Designing a minibinder for an HPt domain-containing protein

The target is an HPt domain-containing protein from Flammeovirga.

Target sequence: METNYLKTYRTIPLIKQNVWIKIKNFVREEQLGKLLHTFEDDLNELISKAKFSVQTKKKEELDSCLHTLKGIAGTIGASRLQIMAKEAESLDINTINENHFIEKIEKCGIDSLREMTKL

Starting minibinder: MFEELKNMSREEQIEEIKKYLENGEFFEMAFDVLEQGDDDEELLKEVVSVLEELKKELKESGENFFFYFVVKYAKSPFKEVAKEKGYE

This is the structural model for those sequences.
Amino acid sequence: METNYLKTYRTIPLIKQNVWIKIKNFVREEQLGKLLHTFEDDLNELISKAKFSVQTKKKEELDSCLHTLKGIAGTIGASRLQIMAKEAESLDINTINENHFIEKIEKCGIDSLREMTKL
Amino acid sequence: MFEELKNMSREEQIEEIKKYLENGEFFEMAFDVLEQGDDDEELLKEVVSVLEELKKELKESGENFFFYFVVKYAKSPFKEVAKEKGYE
């Protein structure tokens, strides 16, 4: 059962602190708020497209979403989300569907956003 | 690596920076360029120019607003260092 994937990812921090500190020192506070807002908007759109790609069994479209998600997650310092997106690229679409992996990615994204607002 | 940016074609420069975005390494790259640009006016000017073109490309594509704003906001620190050093 897929509980082991959740346990494995729980050892990876939601936020990579050294990346986050670099961002906060590179941009102004109001710019950081805009980055978080656009990250959230793009994340939600990518998740919707990923769910549709799973339902329609289009792995190439799913991988495109996962590739972009990996990039935006890594850039903002959402390391757990980044790792989950990367690993999903190596899974076949039936495995992803059967284990509700996109929904797990979605939850990780929500948790990552909440953690970033506390920092 | 970033020292070589000045010797690339504009198309190559844009693709290199896109790789940093896609790999989640953009801000690491940006800090490295700022650190080098303290002594390299040509590097700072070239990076600002490349980022301006990439920003326009990302805006026209309309597919990733987060990357657009990352690139948009990254130009200001480079411009501020250039002013502080008297490069402008």

All structures and binding effects described here come from computation rather than measurement.

In trial 1, what do F27V and F67L do to the parent, the best design so far?

Prediction: The variant is expected to be a much weaker binder. In the parent, binder F27 packs against target I23, F26 and T75, and binder F67 against target G71 and I72. With both rings replaced, the binder cannot be placed reliably, so neither substitution can be singled out.

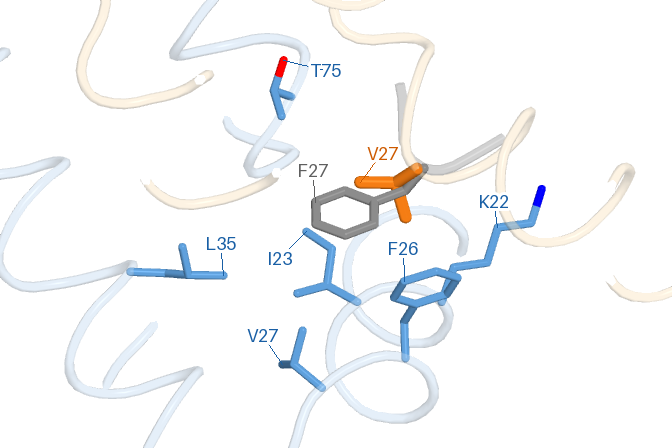
F27V laid onto the parent's pose near target I23, F26 and T75, with the old side chain gray, the new one orange and target residues blue. These views use one predicted model apiece and draw its polar contacts as dashes; a bond that most other predictions lack is treated as absent in the text.

How does the starting design fare with L21N in helix 2 and F65L in helix 5?

Prediction: Trial 2 is predicted to diminish binding sharply. Binder L21 originally hydrogen-bonds to target T75, and binder F65 to target D42, both through backbone, while the F65 ring rests on target T38. No dependable pose remains. Backbone bonds need no particular side chain, so the harm may be indirect.

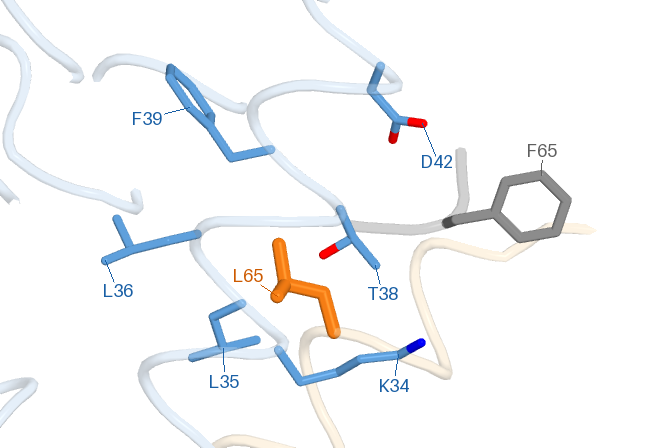
F65L overlaid on the parent's pose near target T38 and D42.

What happens when trial 3 puts A30W and F31Q into helix 3?

Prediction: A weaker binder is expected. Binder W30 touches target F26, as alanine did. Binder Q31 also touches it but gives up the old ring's contacts with target K22 and N25, and binder F78 loses target F26. The bulky tryptophan may disturb the packing around that target ring.

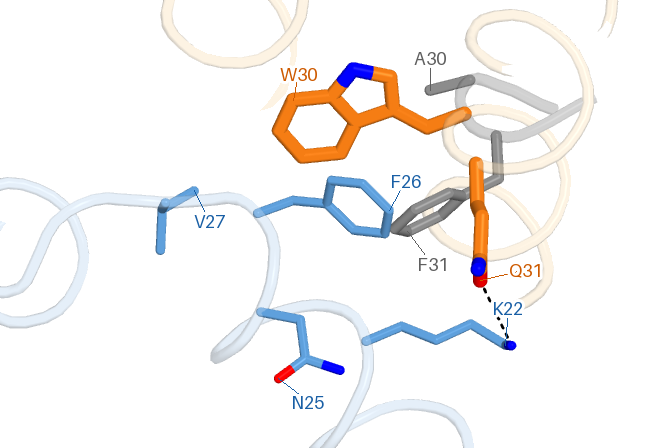
A30W and F31Q beside target K22, N25 and F26.

Trial 4 pairs L21N with A74E. Does binding change?

Prediction: The pair is predicted to diminish binding greatly, leaving no trustworthy pose. Binder A74 lay against target F26, a nonpolar setting that probably suits glutamate poorly. However, both variants carrying L21N have fared badly, so the binder's link to target T75 may also be involved.

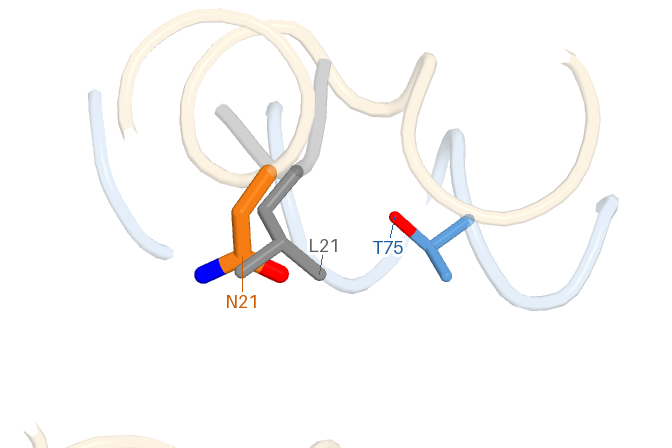
L21N superimposed on the parent's pose beside target T75.

What comes of the modest substitutions in trial 5, E22D and A30V?

Prediction: This design is expected to be a far weaker binder. Binder E22 only grazed target H67 and G71, while binder A30 sat against target F26. The new pose is too uncertain to interpret, though aspartate and valine both tend to favor helices less than the residues they replace.

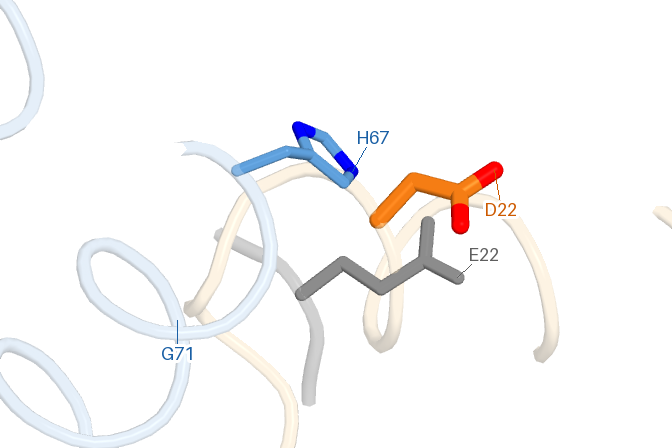
E22D placed on the parent's pose near target H67 and G71.

Trial 6 keeps both side chains hydrophobic with A30I and F66M. What follows?

Prediction: Together they are predicted to diminish binding severely, with no reliable pose. Binder F66 nestles among target L35, T38, F39, I72, T75 and I76, and flexible methionine may fill that pocket less well. Isoleucine could also be responsible, since it branches near the backbone like the valine tried at binder position 30.

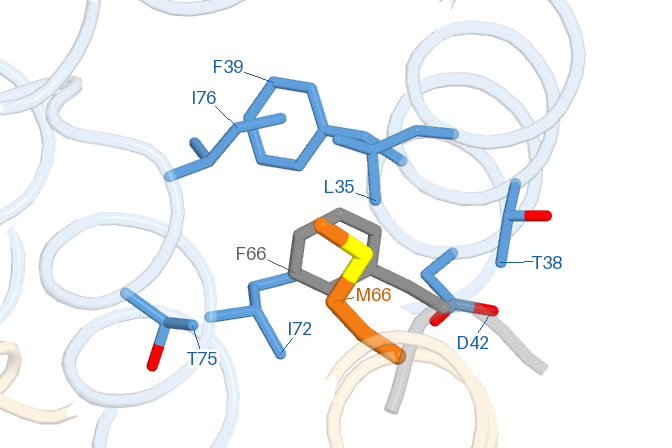
F66M among target L35, T38, F39, I72, T75 and I76.

What is the effect of adding charges to helix 5 with F65K and S76D in trial 7?

Prediction: The result is expected to be a stronger binder, and it becomes the parent. Binder K65 preserves the packing on target T38 and the backbone hydrogen bond to target D42, and its positive charge may suit that acidic neighborhood. Binder S76 had no lasting contact, whereas D76 forms a salt bridge with target R28 and a hydrogen bond with target Q31. These new bonds plausibly explain the gain, although neither substitution is tested alone.

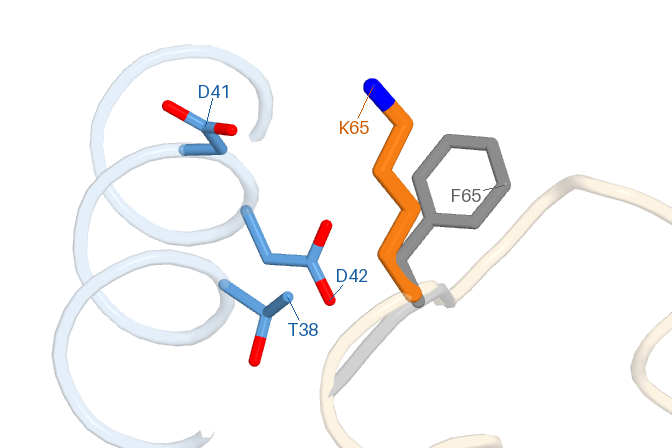
F65K beside target T38, D41 and D42.

With F65K and S76D carried forward, what do F27Y and F69S contribute in trial 8?

Prediction: Binding is expected to stay about the same, so the parent stands. Binder Y27 retains the packing on target I23, F26 and T75. Binder S69 loses the ring's contact with target K34 but still touches target T38 and now hydrogen-bonds to it, perhaps an even trade.

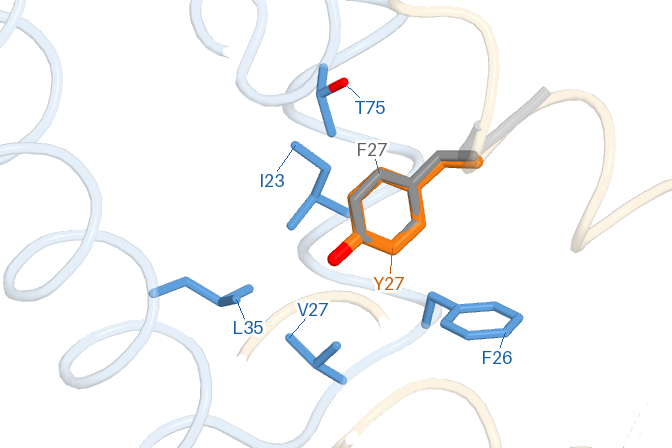
F27Y near target I23, F26 and T75.

How does the parent respond to the leucines of trial 9, E28L and F78L?

Prediction: They are predicted to diminish binding. Binder L28 packs on target K22, which glutamate only brushed, but binder L78 no longer holds target F26. The salt bridge from binder D76 to target R28 also disappears. These losses seem to outweigh the added packing.

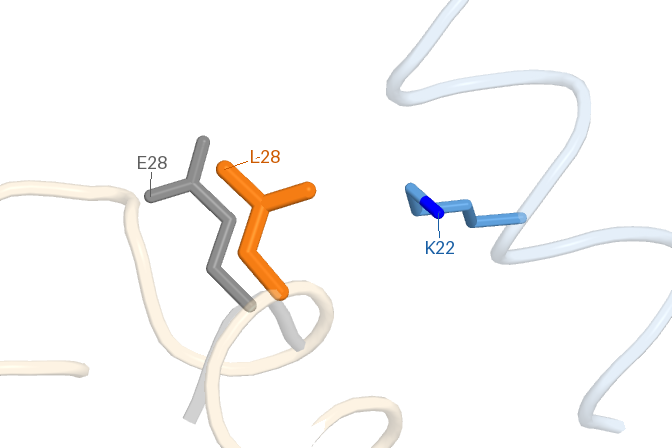
E28L next to target K22.

In trial 10, A30M enlarges one side chain and F31S shrinks its neighbor. What is the net effect?

Prediction: An equally strong binder is expected, roughly, and the parent is kept. Binder M30 packs on target F26, while binder S31 only skims target K22 and F26. Methionine may make up for the missing ring, fitting where branched or bulkier residues at position 30 perhaps could not.

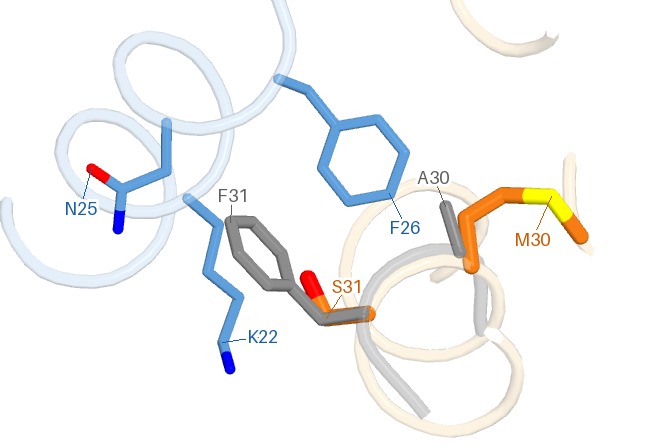
A30M and F31S near target K22, N25 and F26.

Where do V70Q and Y73W, both in helix 5, take trial 11?

Prediction: They are expected to make a much weaker binder. In the parent, binder V70 packs on target T75, and binder Y73 lies along target Q31, K34 and L35. The variant has no convincing pose. Burying a polar glutamine could be costly, as could accommodating the wider tryptophan.

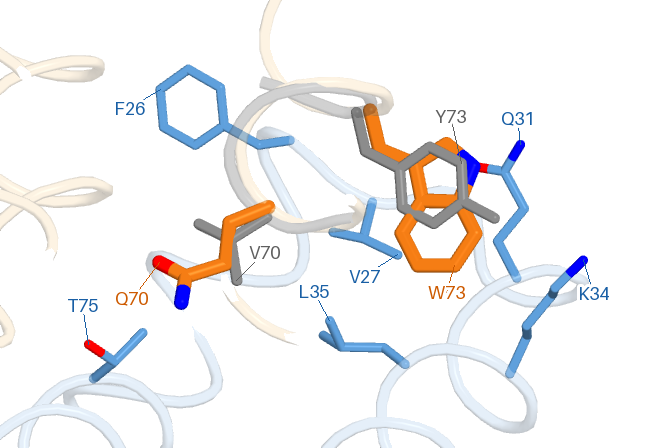
V70Q and Y73W with target Q31, K34, L35 and T75.

Trial 12 introduces N64R in a loop and F69E in helix 5. How do these charges fare?

Prediction: The combination is predicted to diminish binding. Binder N64 made only glancing contacts. R64 forms a salt bridge with target E45 and packs on target L46 and T68, but comes close to the like charge of target K49. Binder E69 hydrogen-bonds to target T38 and loses target K34, while binder K65 slips off target T38. Repulsion and lost packing may outweigh the new bonds.

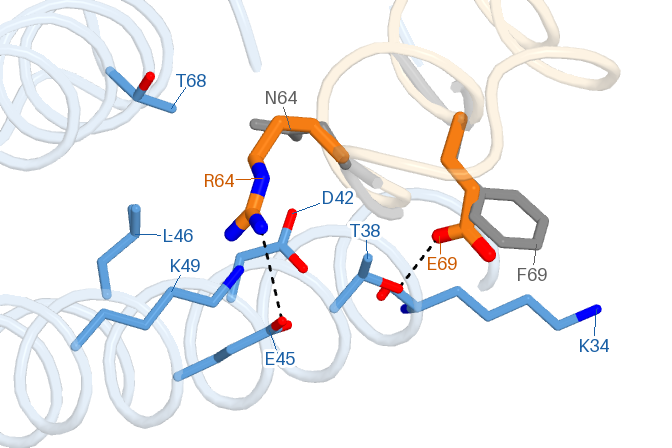
N64R and F69E with target K34, T38, E45, L46, K49 and T68.

What if aliphatic side chains replace rings in helix 3, as with F27L and F31M in trial 13?

Prediction: Little change in binding is predicted, and the parent remains. Binder L27 keeps target I23, F26 and T75, and binder M31 keeps target K22 and F26 but not N25. Elsewhere, binder E22 gains target H67, binder L21 loses its bond to target T75, and binder F78 leaves target F26. Position 27 apparently needs no ring, though valine may have been too short.

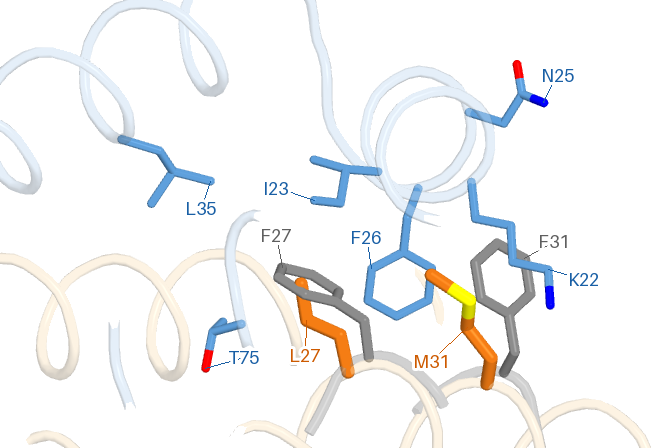
F27L and F31M near target K22, I23, N25, F26 and T75.

Does trial 14, with G24H and K65A, alter binding?

Prediction: A far weaker binder is expected, and its pose is uncertain. Binder G24 sits in a loop just touching target G71, G74 and T75, where histidine may lack room. Alanine at binder position 65 also removes most of the side chain that lay on target T38.

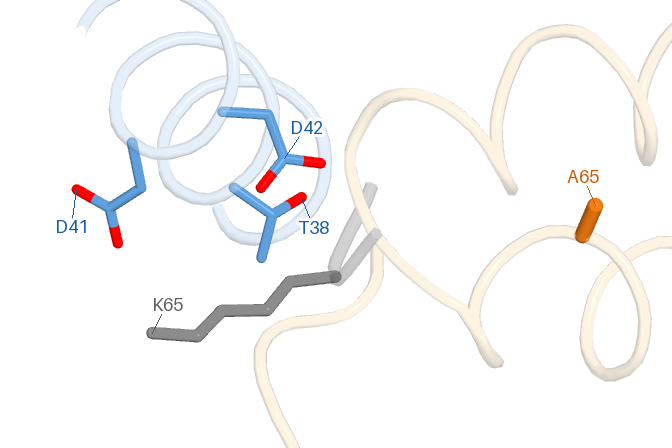
K65A laid onto the parent's pose near target T38, D41 and D42.

What do N23E in helix 2 and F31W in helix 3 bring to trial 15?

Prediction: This pair is predicted to boost binding, and both join the parent. Binder E23 only brushes target Q82, as asparagine did. Binder W31 maintains the packing on target K22, N25 and F26 and adds a hydrogen bond to the K22 backbone, which its ring NH can donate and phenylalanine cannot. Tryptophan is thus the likelier contributor, though it is not isolated.

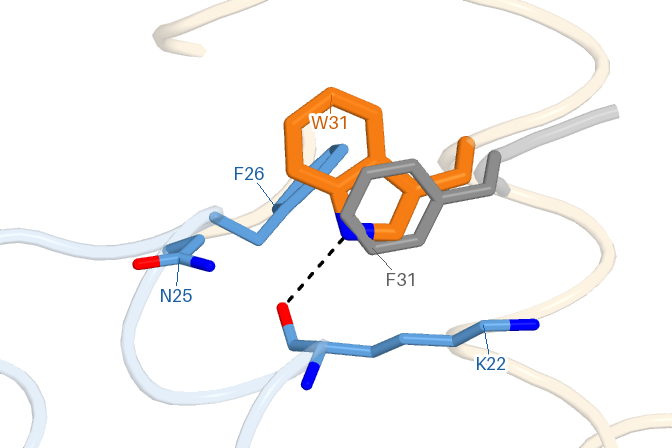
F31W against target K22, N25 and F26.

Starting from this parent, how does trial 16 fare with the binder substitutions F26L and L34V?

Prediction: It is expected to be a much weaker binder. The binder's own F26 scarcely met target T75, and leucine makes no steady contact. Binder V34 falls short of target F26, which L34 reached. Binder W31 loses target K22, and binder L21 loses target T75. Binder E28 gains a salt bridge to target K22 and binder F66 now packs on target D42, apparently without compensating. The smaller side chains may loosen helix 3.

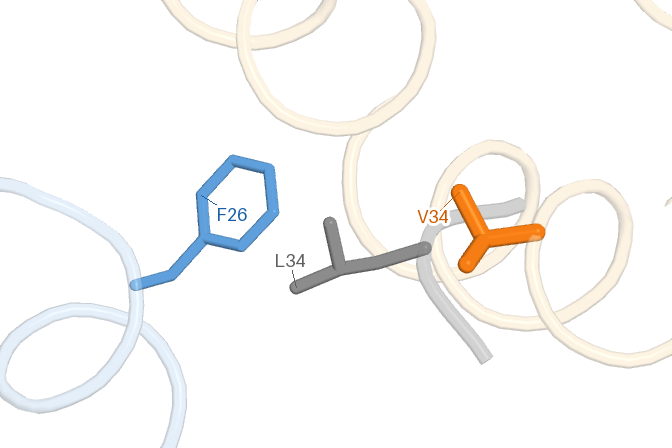
L34V near target F26.

What happens when trial 17 combines G24S with F78L?

Prediction: Binding is predicted to diminish greatly. Binder S24 presses on target G74, and binder L78 still touches target F26, but the pose shifts. Binder F27 loses target T75, binder W31 its bond to the target K22 backbone, and binder K65 its packing on target T38. Even serine may be too large for this loop, although F78L also appeared in an earlier setback.

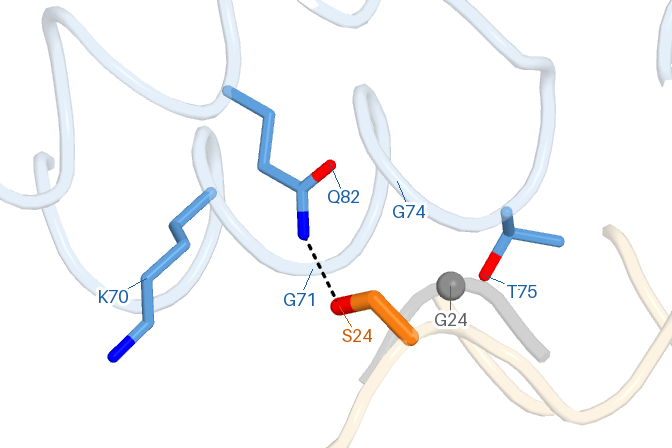
G24S near target G71, G74 and T75.

In trial 18, what is the outcome of Q36K together with V70A?

Prediction: The expected result is a far weaker binder with no settled pose. Binder Q36 had no regular target contact, so suspicion falls on the binder's V70, which packed on target T75. Alanine may leave a gap there, whereas the earlier glutamine may have been too long or polar.

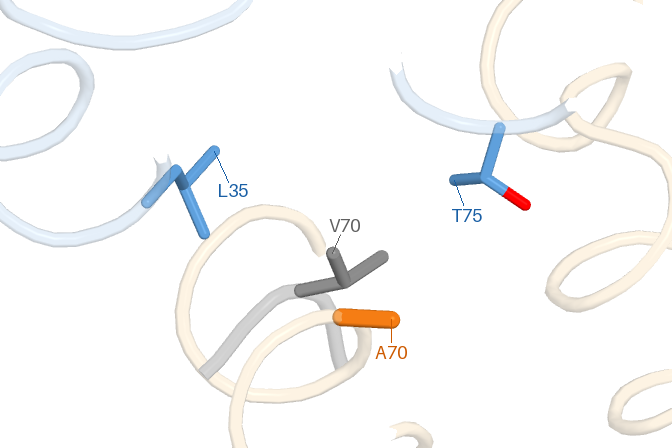
V70A overlaid on the parent's pose near target L35 and T75.

How do F67N and Y73F affect the parent in trial 19?

Prediction: Binding is predicted to be essentially unchanged, so neither is adopted. Binder F73 keeps target Q31, K34 and L35, suggesting that the hydroxyl is dispensable. Binder N67 loses target G71 and only grazes target I72. Binder F27 gains target V27, while binder L21 loses its bond to target T75. Tolerance of asparagine at position 67 points toward F27V as the problem in trial 1.

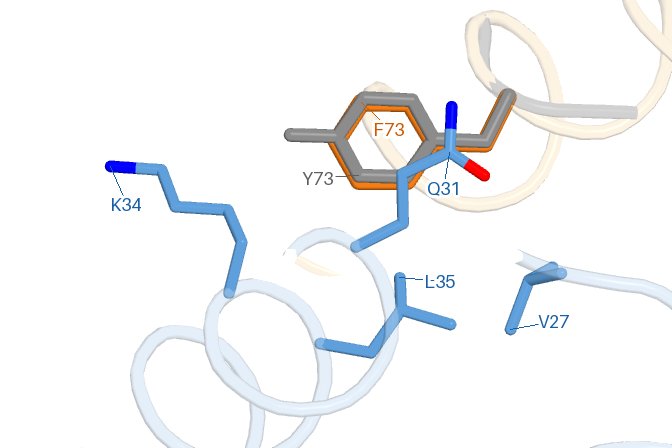
Y73F alongside target Q31, K34 and L35.

The best design overall comes from trial 15 and carries N23E, F31W, F65K and S76D. It is expected to be a much stronger binder than the starting design, and its interface is modelled with confidence.

Final sequence: MFEELKNMSREEQIEEIKKYLEEGEFFEMAWDVLEQGDDDEELLKEVVSVLEELKKELKESGENKFFYFVVKYAKDPFKEVAKEKGYE

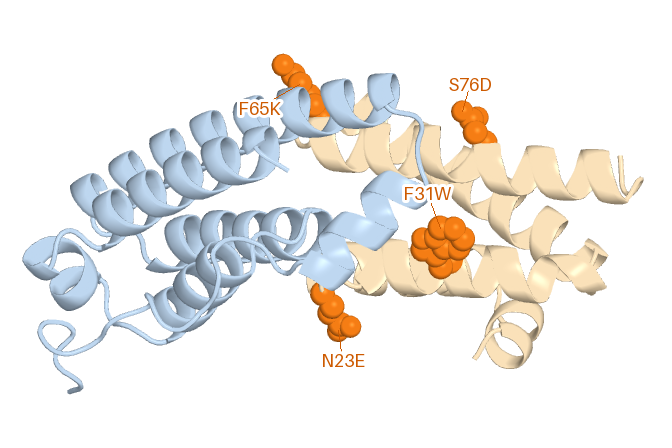
The final complex, with the target pale blue, the binder pale orange and side chains that differ from the start shown as orange spheres.

The predictions favor a hydrophobic center with well-placed polar partners around it. Target F26 is surrounded by binder F27, A30, W31, L34, P77 and F78, while binder F66 fills the pocket around target L35, F39, I72 and I76. Binder V70 covers target T75, and a tyrosine or phenylalanine at position 73 lies along target Q31 to L35. Position 27 appears to accept phenylalanine, tyrosine or leucine, and position 30 alanine or methionine. Binder positions 67 and 69 seem more forgiving.

At the edges, the favored residues are tryptophan at binder position 31 for the target K22 backbone, lysine at 65 beside target T38 and D42, and aspartate at 76 for target R28 and Q31. Because substitutions came in pairs, these assignments remain inferences. The predictions argue against adding a side chain at binder G24, replacing binder L21 or V70, shrinking binder L34, F66 or F78, putting valine or isoleucine at binder position 30, or placing charge against target F26 or a positive group beside target K49.